# Questions to a nanobody on a bacterial cupin

The target is a cupin domain-containing protein from Bacteria, and the binder is a nanobody; both chains are numbered sequentially.

Target sequence: MSTTRIFSSSNFLQPTTEGEPIRSVVTESKDATVVAWIVNSGQEIPAHFHPYGQDTWTILSGQGEYYLDAAGTRTAIASGDVVVAPIGCVHGVVNDGDEPLIFISVVSPAEAGYQRIASEDAYHFACK

Starting binder sequence: QVQLQESGGGLVQAGGSLRLSCAASGSTPRFFFMGWYRQAPGKEREQVAGIMIGGSTAYADSVKGRFTISRDNDTVYLQMNSLKPEDTAVYYCAAKAPDPGDPYGSKRYWGQGTQVTVSS

Predicted starting complex, target first:
């Protein structure tokens, strides 16, 4: 589709043999960034948060262990799950399976920021 | 230049309440975190309560159920109820924003501190 509103995810999911997860921007406005992700077996998106926005993942295929905090709390995610990190909530994922973990991420607003986890703060924010 | 000013400290009897306030002034960045720390004589500074710009809160176990943090823009509050002598400390306001020199890191700002003394 060549329209500004319809995108095929397969056009943004070109796997590689690189050691880091693959991030492809599908579309972006000031209201949201839509990203396609491939996390290959053994790869990780480290724990982080968006101080000014929400990150919503729709899992297209595969599985992984989704991070719920910076202290090692994890939960399994798989194809068909919709996974939400509200504003300021720590999240990330490791793919400990044999197949690629593939998902669409919507970060809203697009200028949501990105913060790595700082070890000097021991706060564990309860996210719901 | 950023300044954080605490107010509301003082002397109170055990079982009493105090409300701390902290307002940011100057060339304030957009703080994604504001919170309270405390330091008793001879002890390390410890986290008390924090609040994220989206409203998520966190509390030290020793204050859960007794203290409530809240925030209005660049002003953060700590309602302290059922105070105990072990709550005696200097209470510091803190805030965090993205570090201009490292956009994936943060810069922390500190207030001057306000004394809270809880007598038995």
């Amino acid at each position: 589709m060549s329209t500004t509103r319809i995108f095929s995810s397969s056009n943004f999911l070109q796997p590689t043999t690189e050691g880091e997860p693959i991030r492809s921007v599908v579309t972006e406005s000031k209201d949201a960034t839509v990203v396609a992700w491939i996390v290959n077996s053994g790869q990780e998106i480290p724990a982080h948060f968006h101080p000014y926005g929400q990150d919503t993942w729709t899992i297209l295929s595969g599985q992984g262990e989704y991070y719920l905090d910076a202290a090692g709390t994890r939960t399994a995610i798989a194809s068909g799950d919709v996974v939400v990190a509200p504003i300021g909530c720590v999240h990330g994922v490791v793919n400990d399976g044999d197949e690629p973990l593939i998902f669409i991420s919507v970060v809203s607003p697009a200028e949501a920021g990105y913060q790595r986890i700082a070890s000097e703060d021991a706060y564990h924010f309860a996210c719901k | 230049q950023v300044q954080l000013q605490e107010s509301g400290g003082g002397l109170v009897q055990a079982g009493g309440s105090l409300r701390l306030s902290c307002a940011a002034s100057g060339s304030t960045p957009r703080f994604f975190f504001m919170g309270w720390y405390r330091q008793a004589p001879g002890k390390e500074r410890e986290q008390v309560a924090g609040i994220m710009i989206g409203g998520s809160t966190a509390y030290a176990d020793s204050v859960k159920g007794r203290f409530t943090i809240s925030r209005d823009n660049d002003t953060v509050y700590l309602q302290m109820n059922s105070l105990k002598p072990e709550d005696t400390a200097v209470y510091y306001c803190a805030a965090k924003a993205p570090d201009p020199g490292d956009p994936y890191g943060s810069k922390r700002y500190w207030g001057q501190g306000t004394q809270v003394t809880v007598s038995s």

The effects on binding come from scoring interfaces that a model generated, so structures and outcomes alike are computed, not measured.

## Trial 1: G101->N

Problem: The reference is the starting design. What does G101->N, in CDR3, do to the binder's affinity for the target?

Solution: Nothing meaningful; the predicted affinity holds steady, and the reference stays. G101 has no steady contact with the target, and N101 finds none either. The replacement adds a polar side chain, but with nothing on the target within its reach, a flat result is probably what we should expect.

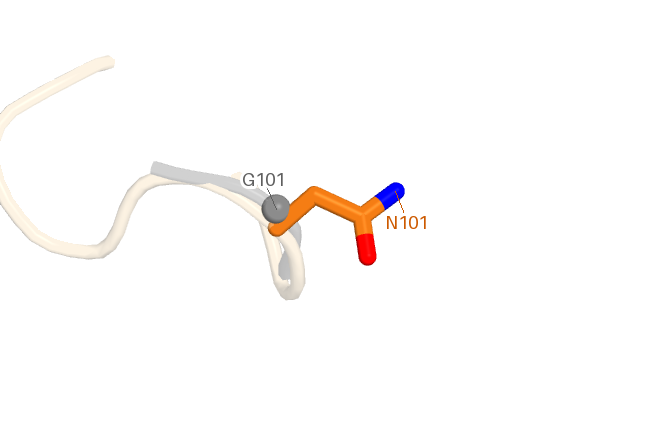
Close-up of G101->N, with the old side chain in gray and the new one in orange; no target residue (these would be blue) is close enough to be drawn. Dashes in these pictures mark polar contacts in a single prediction; some don't hold up in repeat predictions, and the text doesn't count them.

## Trial 2: R30->T

Problem: Would you expect R30->T, in CDR1, to loosen this binder's hold on the target?

Solution: No, the predicted hold is essentially unchanged, and the reference stays. R30 packs against the target's Y52 and hydrogen-bonds to it through its own backbone. T30 does both as well. Arginine's length and charge therefore seem to add little here, since the smaller, neutral threonine keeps the same partner. Elsewhere, the binder's M52 no longer packs against the target's G88, with no visible cost.

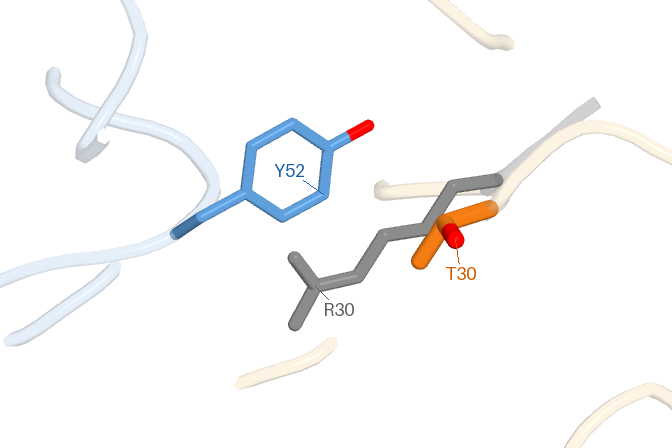
Close-up of R30->T beside the target's Y52.

## Trial 3: S106->N

Problem: Is the interaction with the target likely to be reinforced by S106->N, in CDR3?

Solution: No, it is likely left as it is, by prediction, and the reference stays. S106 only grazes the target's Q115, and N106 does the same. One small polar side chain gives way to a slightly larger one, and the added amide gains no new partner. Two contacts elsewhere disappear, Q47 with the target's A122 and M52 with G88, yet the prediction hardly moves.

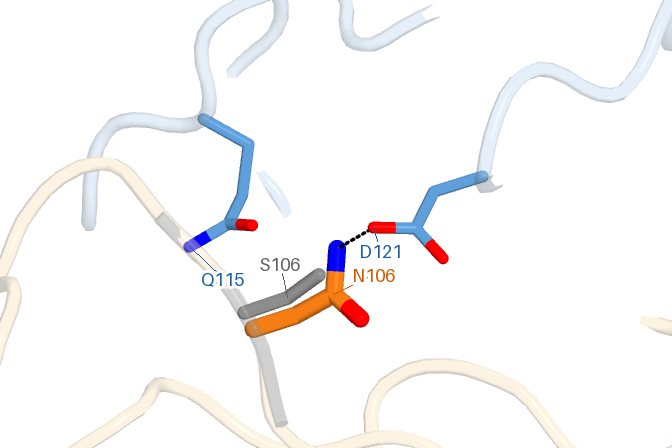
Close-up of S106->N, with the target's Q115 and D121.

## Trial 4: Y104->A

Problem: Does Y104->A, in CDR3, disrupt the binder's association with the target?

Solution: No, the association is predicted to be promoted, and this design becomes the reference. Y104 packs on the target's Y114 and shares a backbone-to-backbone hydrogen bond with R116. A104 keeps both and also packs on R116. The large aromatic ring may simply be more than this spot needs, because the small side chain preserves every contact the residue had. Around it the changes are mixed: Q47 gains a backbone hydrogen bond to Y123 and A60 packs there, while F33 loses Y123, Q47 loses A122 and M52 loses G88.

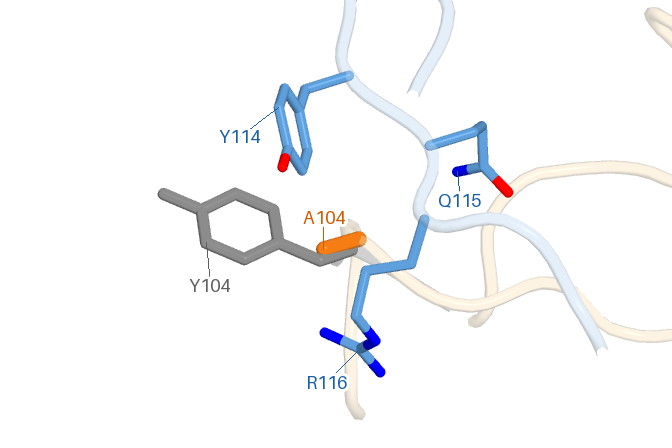
Close-up of Y104->A, with the target's Y114, Q115 and R116.

## Trial 5: F32->L

Problem: The reference now carries A104. What does F32->L, in CDR1, do to the binder's affinity for the target?

Solution: It lowers it, and by a large margin in the prediction, so the reference stays. F32 packs on four target residues: F49, P51, Y52 and Q115. L32 keeps only P51 and Q115. Leucine is still greasy, but it has no aromatic ring, and the two partners it loses are themselves aromatic. That lost aromatic packing is a likely reason for the drop, though contacts to Y123 from Q47 and A60 vanish too.

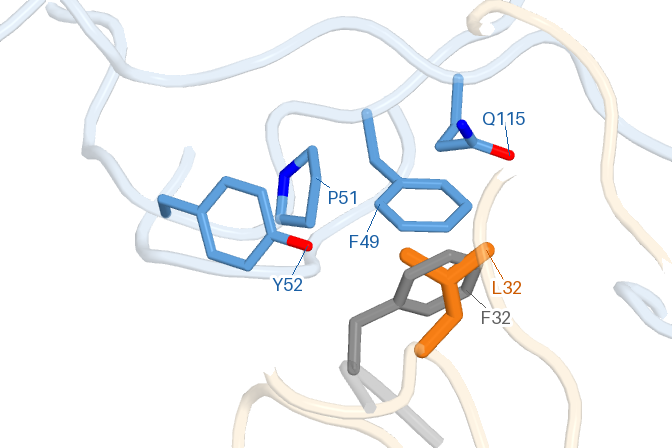
Close-up of F32->L, with the target's F49, P51, Y52 and Q115.

## Trial 6: F33->Y

Problem: Would you expect F33->Y, next door in CDR1, to loosen this binder's hold on the target?

Solution: No, the modelled hold is about the same, and the reference stays. F33 packs on the target's F125, and so does Y33. The replacement keeps the aromatic ring and adds only a hydroxyl, which finds no partner on the target. Keeping the ring is probably why so little changes, even though Q47 and A60 lose their contacts with Y123.

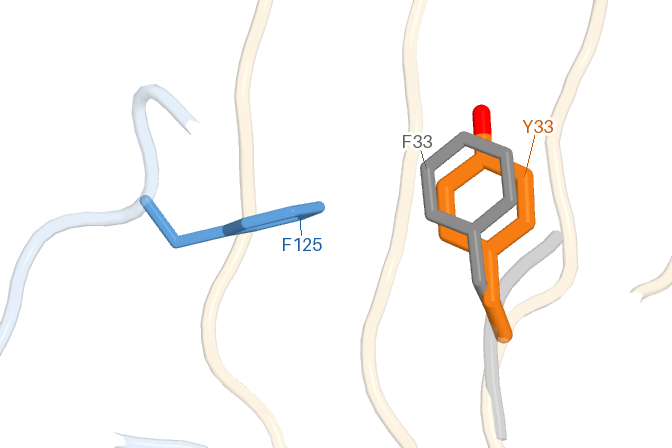
Close-up of F33->Y beside the target's F125.

## Trial 7: F32->M

Problem: Position 32 again, now with a longer, flexible side chain. Is the interaction with the target likely to be reinforced by F32->M?

Solution: No, it is likely undermined, according to the prediction, and the reference stays. M32 holds on to P51 and Q115 but gives up the target's F49 and Y52, just as leucine does at this position. The fall is plain, though not as steep as leucine's. Two greasy side chains without a ring have now failed to replace phenylalanine, which suggests that hydrophobicity alone is not enough here.

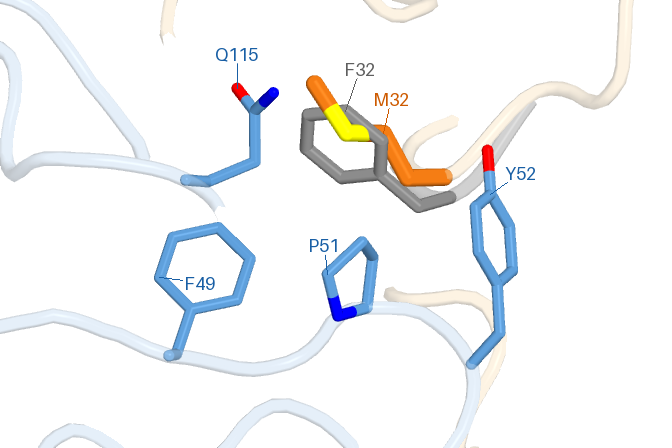
Close-up of F32->M, with the target's F49, P51, Y52 and Q115.

## Trial 8: S56->W

Problem: Does S56->W, in CDR2, disrupt the binder's association with the target?

Solution: No, the association is predicted to be unaffected, and the reference stays. In the reference, S56 packs on the target's F125, and its side chain hydrogen-bonds to the backbone of A126. W56 spreads over P86, C89, F125, A126, C127 and K128, and its side chain hydrogen-bonds to the backbone of I87 instead. So much new contact with no gain is a useful warning: a bigger footprint need not mean a better predicted interface. The contacts do not say what cancels the benefit.

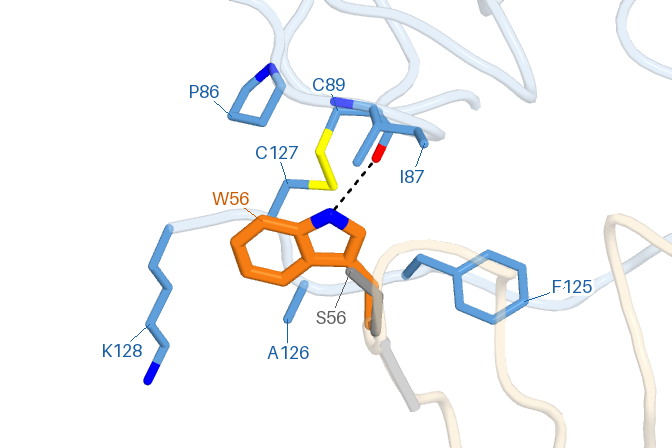
Close-up of S56->W, with the target's P86, I87, C89, F125, A126, C127 and K128.

## Trial 9: P103->L

Problem: What does P103->L, in CDR3, do to the binder's affinity for the target?

Solution: Nothing meaningful; the computed affinity holds steady, and the reference stays. P103 meets the target through its backbone, which hydrogen-bonds to Q115, and L103 keeps that bond. Since the listed contact does not involve the side chain, swapping one hydrophobic residue for another plausibly matters little.

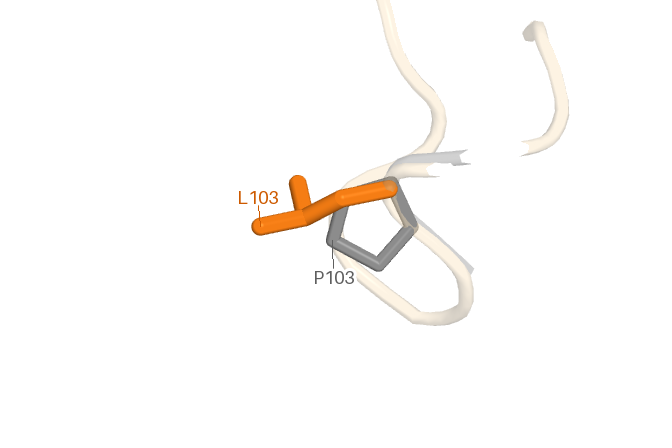
Close-up of P103->L, with no target residue close enough to be drawn.

## Trial 10: G105->S

Problem: Would you expect G105->S, in CDR3, to loosen this binder's hold on the target?

Solution: No, the predicted hold is unchanged, and the reference stays. The backbone of G105 hydrogen-bonds to the target's Q115. S105 keeps that bond and adds another to R116, while Q47's side chain gains one to the backbone of Y123. On paper this looks like an improvement, yet the prediction shows no clear gain. The contacts do not explain why; an extra hydrogen bond is not automatically worth anything.

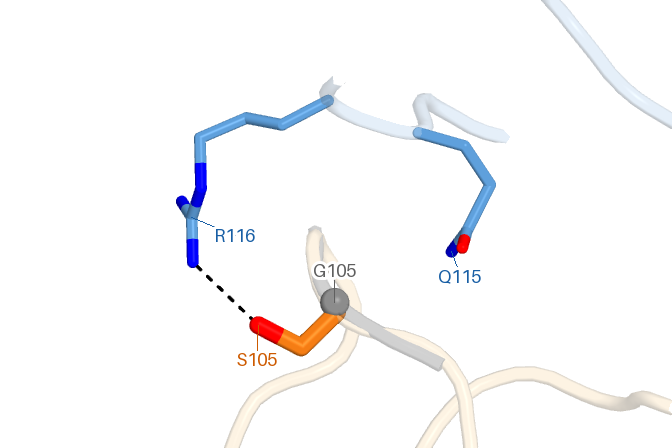
Close-up of G105->S, with the target's Q115 and R116.

## Trial 11: S56->N

Problem: Back to position 56 in CDR2, this time with a modest polar residue. Is the interaction with the target likely to be reinforced by S56->N?

Solution: Yes, it is likely reinforced, by prediction, and this design becomes the reference. N56 still packs on the target's F125 but loses serine's hydrogen bond to the backbone of A126, so its own contacts do not explain the gain. The surroundings shift as well: F33 and Y37 now pack on Y123, and W36 makes a backbone hydrogen bond to it, while Q47 and A60 lose contacts there and I53 loses I87. The new Y123 contacts may contribute, but that is only an inference.

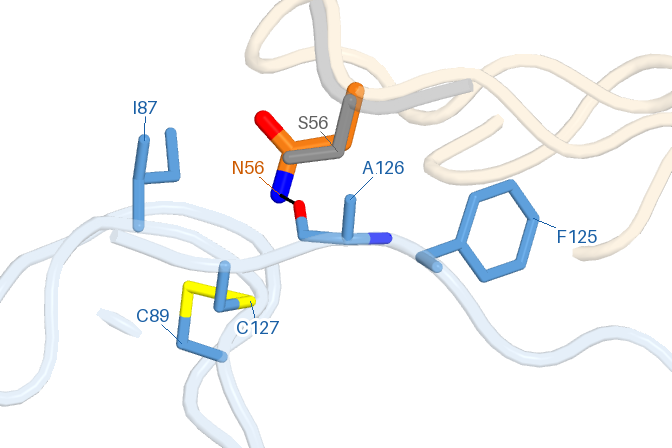
Close-up of S56->N, with the target's I87, C89, F125, A126 and C127.

## Trial 12: D102->E

Problem: The reference now carries A104 and N56. Does D102->E, in CDR3, disrupt the binder's association with the target?

Solution: Yes, the association is predicted to be disrupted, and the reference stays. D102 forms a salt bridge with the target's R116, and E102 forms one too, so charge alone is not the whole story. Glutamate is longer than aspartate, and that extra length may suit this spot less well. The neighbouring A104 also stops packing on R116.

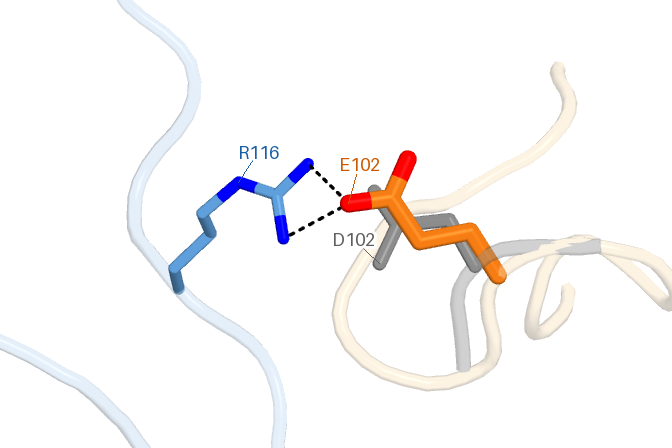
Close-up of D102->E beside the target's R116.

## Trial 13: R30->Y

Problem: Threonine has already been tried at position 30. What does R30->Y do to the binder's affinity for the target?

Solution: It lowers it, in the prediction, and the reference stays. Y30 keeps both of R30's contacts with the target's Y52, the packing and the backbone hydrogen bond, so nothing at the position itself accounts for the loss. Further away, W36 and A49 lose their backbone hydrogen bonds to Y123 and A58 stops packing on it, while I53 regains I87. The bulky ring may disturb its surroundings, but the contacts cannot prove it.

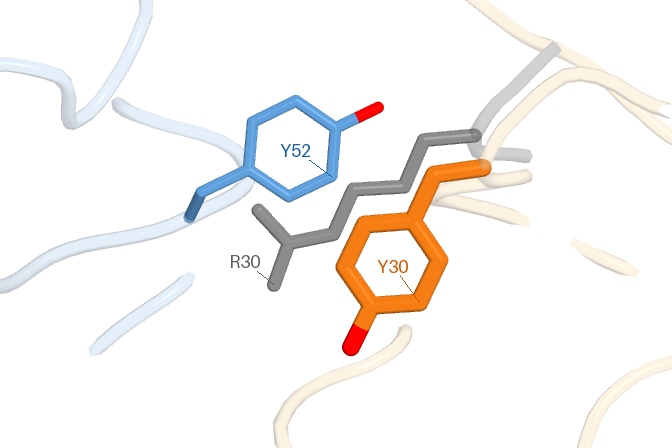
Close-up of R30->Y beside the target's Y52.

## Trial 14: I53->L

Problem: Would you expect I53->L, in CDR2, to loosen this binder's hold on the target?

Solution: No, the modelled hold is about the same, and the reference stays. I53 packs on the target's Y52, and so does L53. The two side chains are equally greasy and equal in size, differing only in where they branch, which probably explains the tie. Notice that W36, Y37 and A49 all lose contacts with Y123 here without a predicted penalty, so losses of that kind are weak evidence on their own.

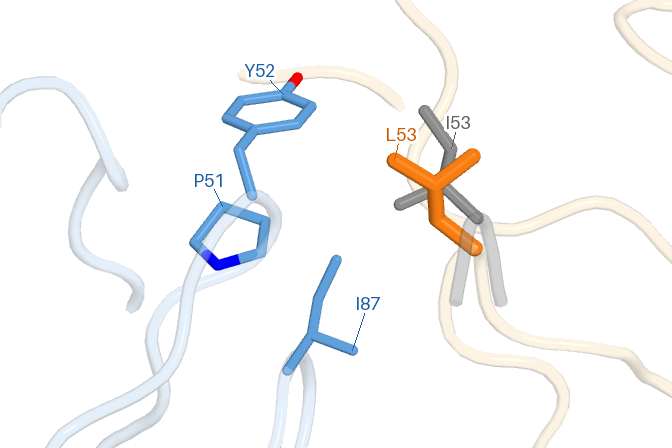
Close-up of I53->L, with the target's P51, Y52 and I87.

## Trial 15: G50->F

Problem: Is the interaction with the target likely to be reinforced by G50->F, in CDR2?

Solution: No, it is likely undermined, by prediction, and the reference stays. G50 has only slight contact with the target's Y123 and F125, whereas F50 packs firmly on Y123. The same three contacts from W36, Y37 and A49 to Y123 disappear. Glycine has no side chain, so a large ring may crowd a tight spot, and the packing it gains does not make up for that.

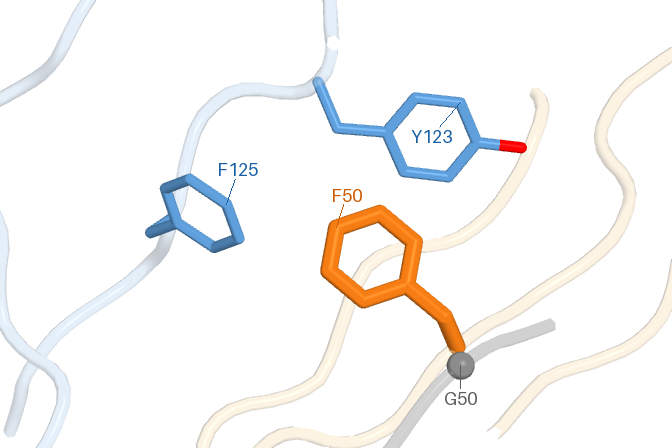
Close-up of G50->F, with the target's Y123 and F125.

## Trial 16: D102->N

Problem: Glutamate kept the charge at position 102; asparagine keeps the size and drops the charge. Does D102->N disrupt the binder's association with the target?

Solution: Yes, the association is predicted to be disrupted, and the reference stays. The salt bridge with the target's R116 is gone, N102 makes no steady contact in its place, and A104 again loses its packing on R116. A neutral amide cannot pair with arginine as a charged acid does. Taken with the glutamate result, this suggests that both the charge and the short length of aspartate matter.

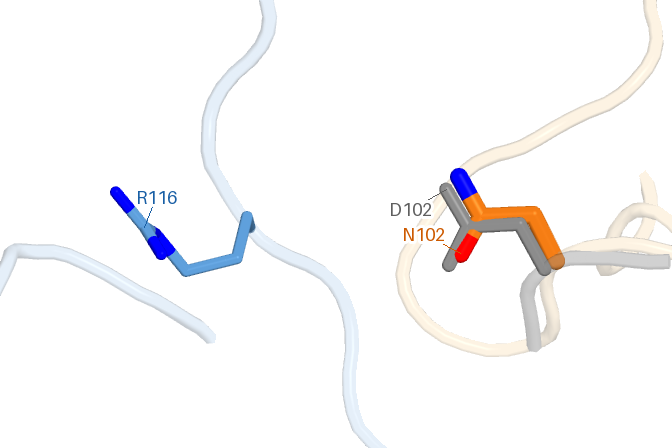
Close-up of D102->N beside the target's R116.

## Trial 17: N56->T

Problem: What does N56->T, in CDR2, do to the binder's affinity for the target?

Solution: It lowers it, in the prediction, and the reference stays. T56 packs on the target's F125 just as N56 does, so the direct contact does not explain the drop. The only other recorded change is that Y37 stops packing on Y123. Threonine swaps asparagine's amide for a hydroxyl and a methyl group, and the amide may be what suits this spot.

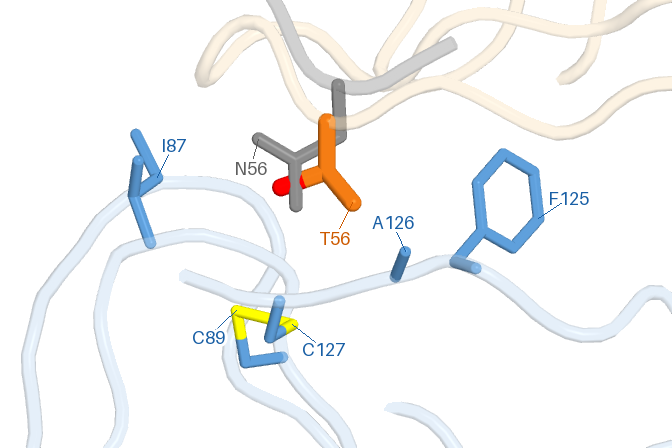
Close-up of N56->T, with the target's I87, C89, F125, A126 and C127.

## Trial 18: N56->Y

Problem: Would you expect N56->Y to loosen this binder's hold on the target?

Solution: Yes, it is predicted to loosen, and the reference stays. Y56 leaves F125 and packs on the target's C89 and C127 instead, while F33, W36 and Y37 lose their contacts with Y123. The larger aromatic side chain reaches new partners but apparently at the expense of the arrangement that asparagine allows.

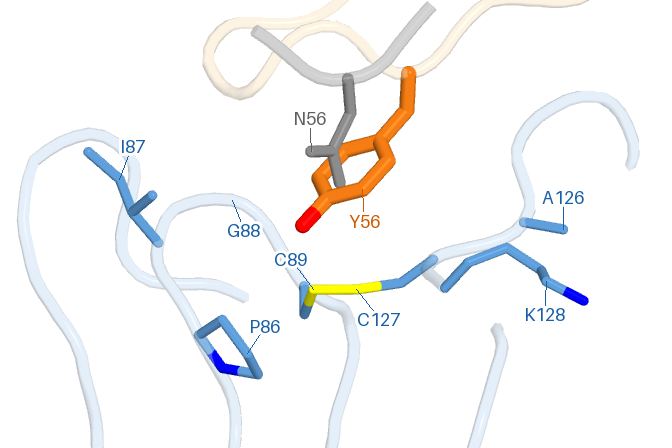
Close-up of N56->Y, with the target's P86, I87, G88, C89, A126, C127 and K128.

## The design that remains

The overall best is the starting design with Y104->A/S56->N. It is predicted to bind better than the start, and its modelled interface carries moderate confidence.

Final binder sequence: QVQLQESGGGLVQAGGSLRLSCAASGSTPRFFFMGWYRQAPGKEREQVAGIMIGGNTAYADSVKGRFTISRDNDTVYLQMNSLKPEDTAVYYCAAKAPDPGDPAGSKRYWGQGTQVTVSS

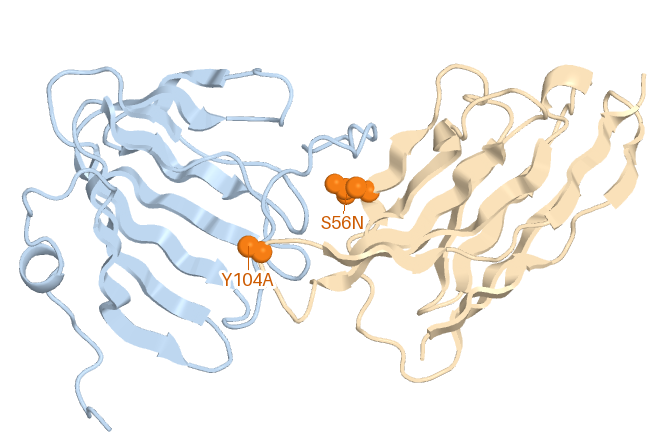
The whole final complex, with the target pale blue, the binder pale orange, and the side chains that differ from the start shown as orange spheres.

## What this target wants from a binder

The predictions favor an aromatic anchor at position 32, where phenylalanine covers the target's F49, P51, Y52 and Q115; leucine and methionine both lose the two aromatic partners and both fare worse. Next to it, position 33 accepts either phenylalanine or tyrosine against F125.

At position 102 they favor a short, negatively charged side chain facing the target's R116. Losing the charge costs predicted affinity, and so does lengthening the side chain. At 104, close to the same arginine, small alanine is preferred to tyrosine.

Position 56 favors asparagine over serine, threonine and tyrosine. Tryptophan only matched serine, and was never compared with asparagine directly. The reason for asparagine's advantage remains uncertain. Position 50 is best left as glycine, at least in preference to phenylalanine.

Other positions are more forgiving. Position 53 takes isoleucine or leucine against Y52, and 103 and 105 meet Q115 through their backbones, so the side chains tried there change little. Position 30 tolerates threonine but not tyrosine, though the two were tried against different references. K96 and R108 form salt bridges with the target's acidic D121, which makes positive charge look sensible there, but neither was tested.

What to avoid, then, is bulk added for its own sake. Large side chains at 30, 50 and 56 kept or gained contacts without improving the prediction. Judge a replacement by whether it suits its place, not by how much it touches.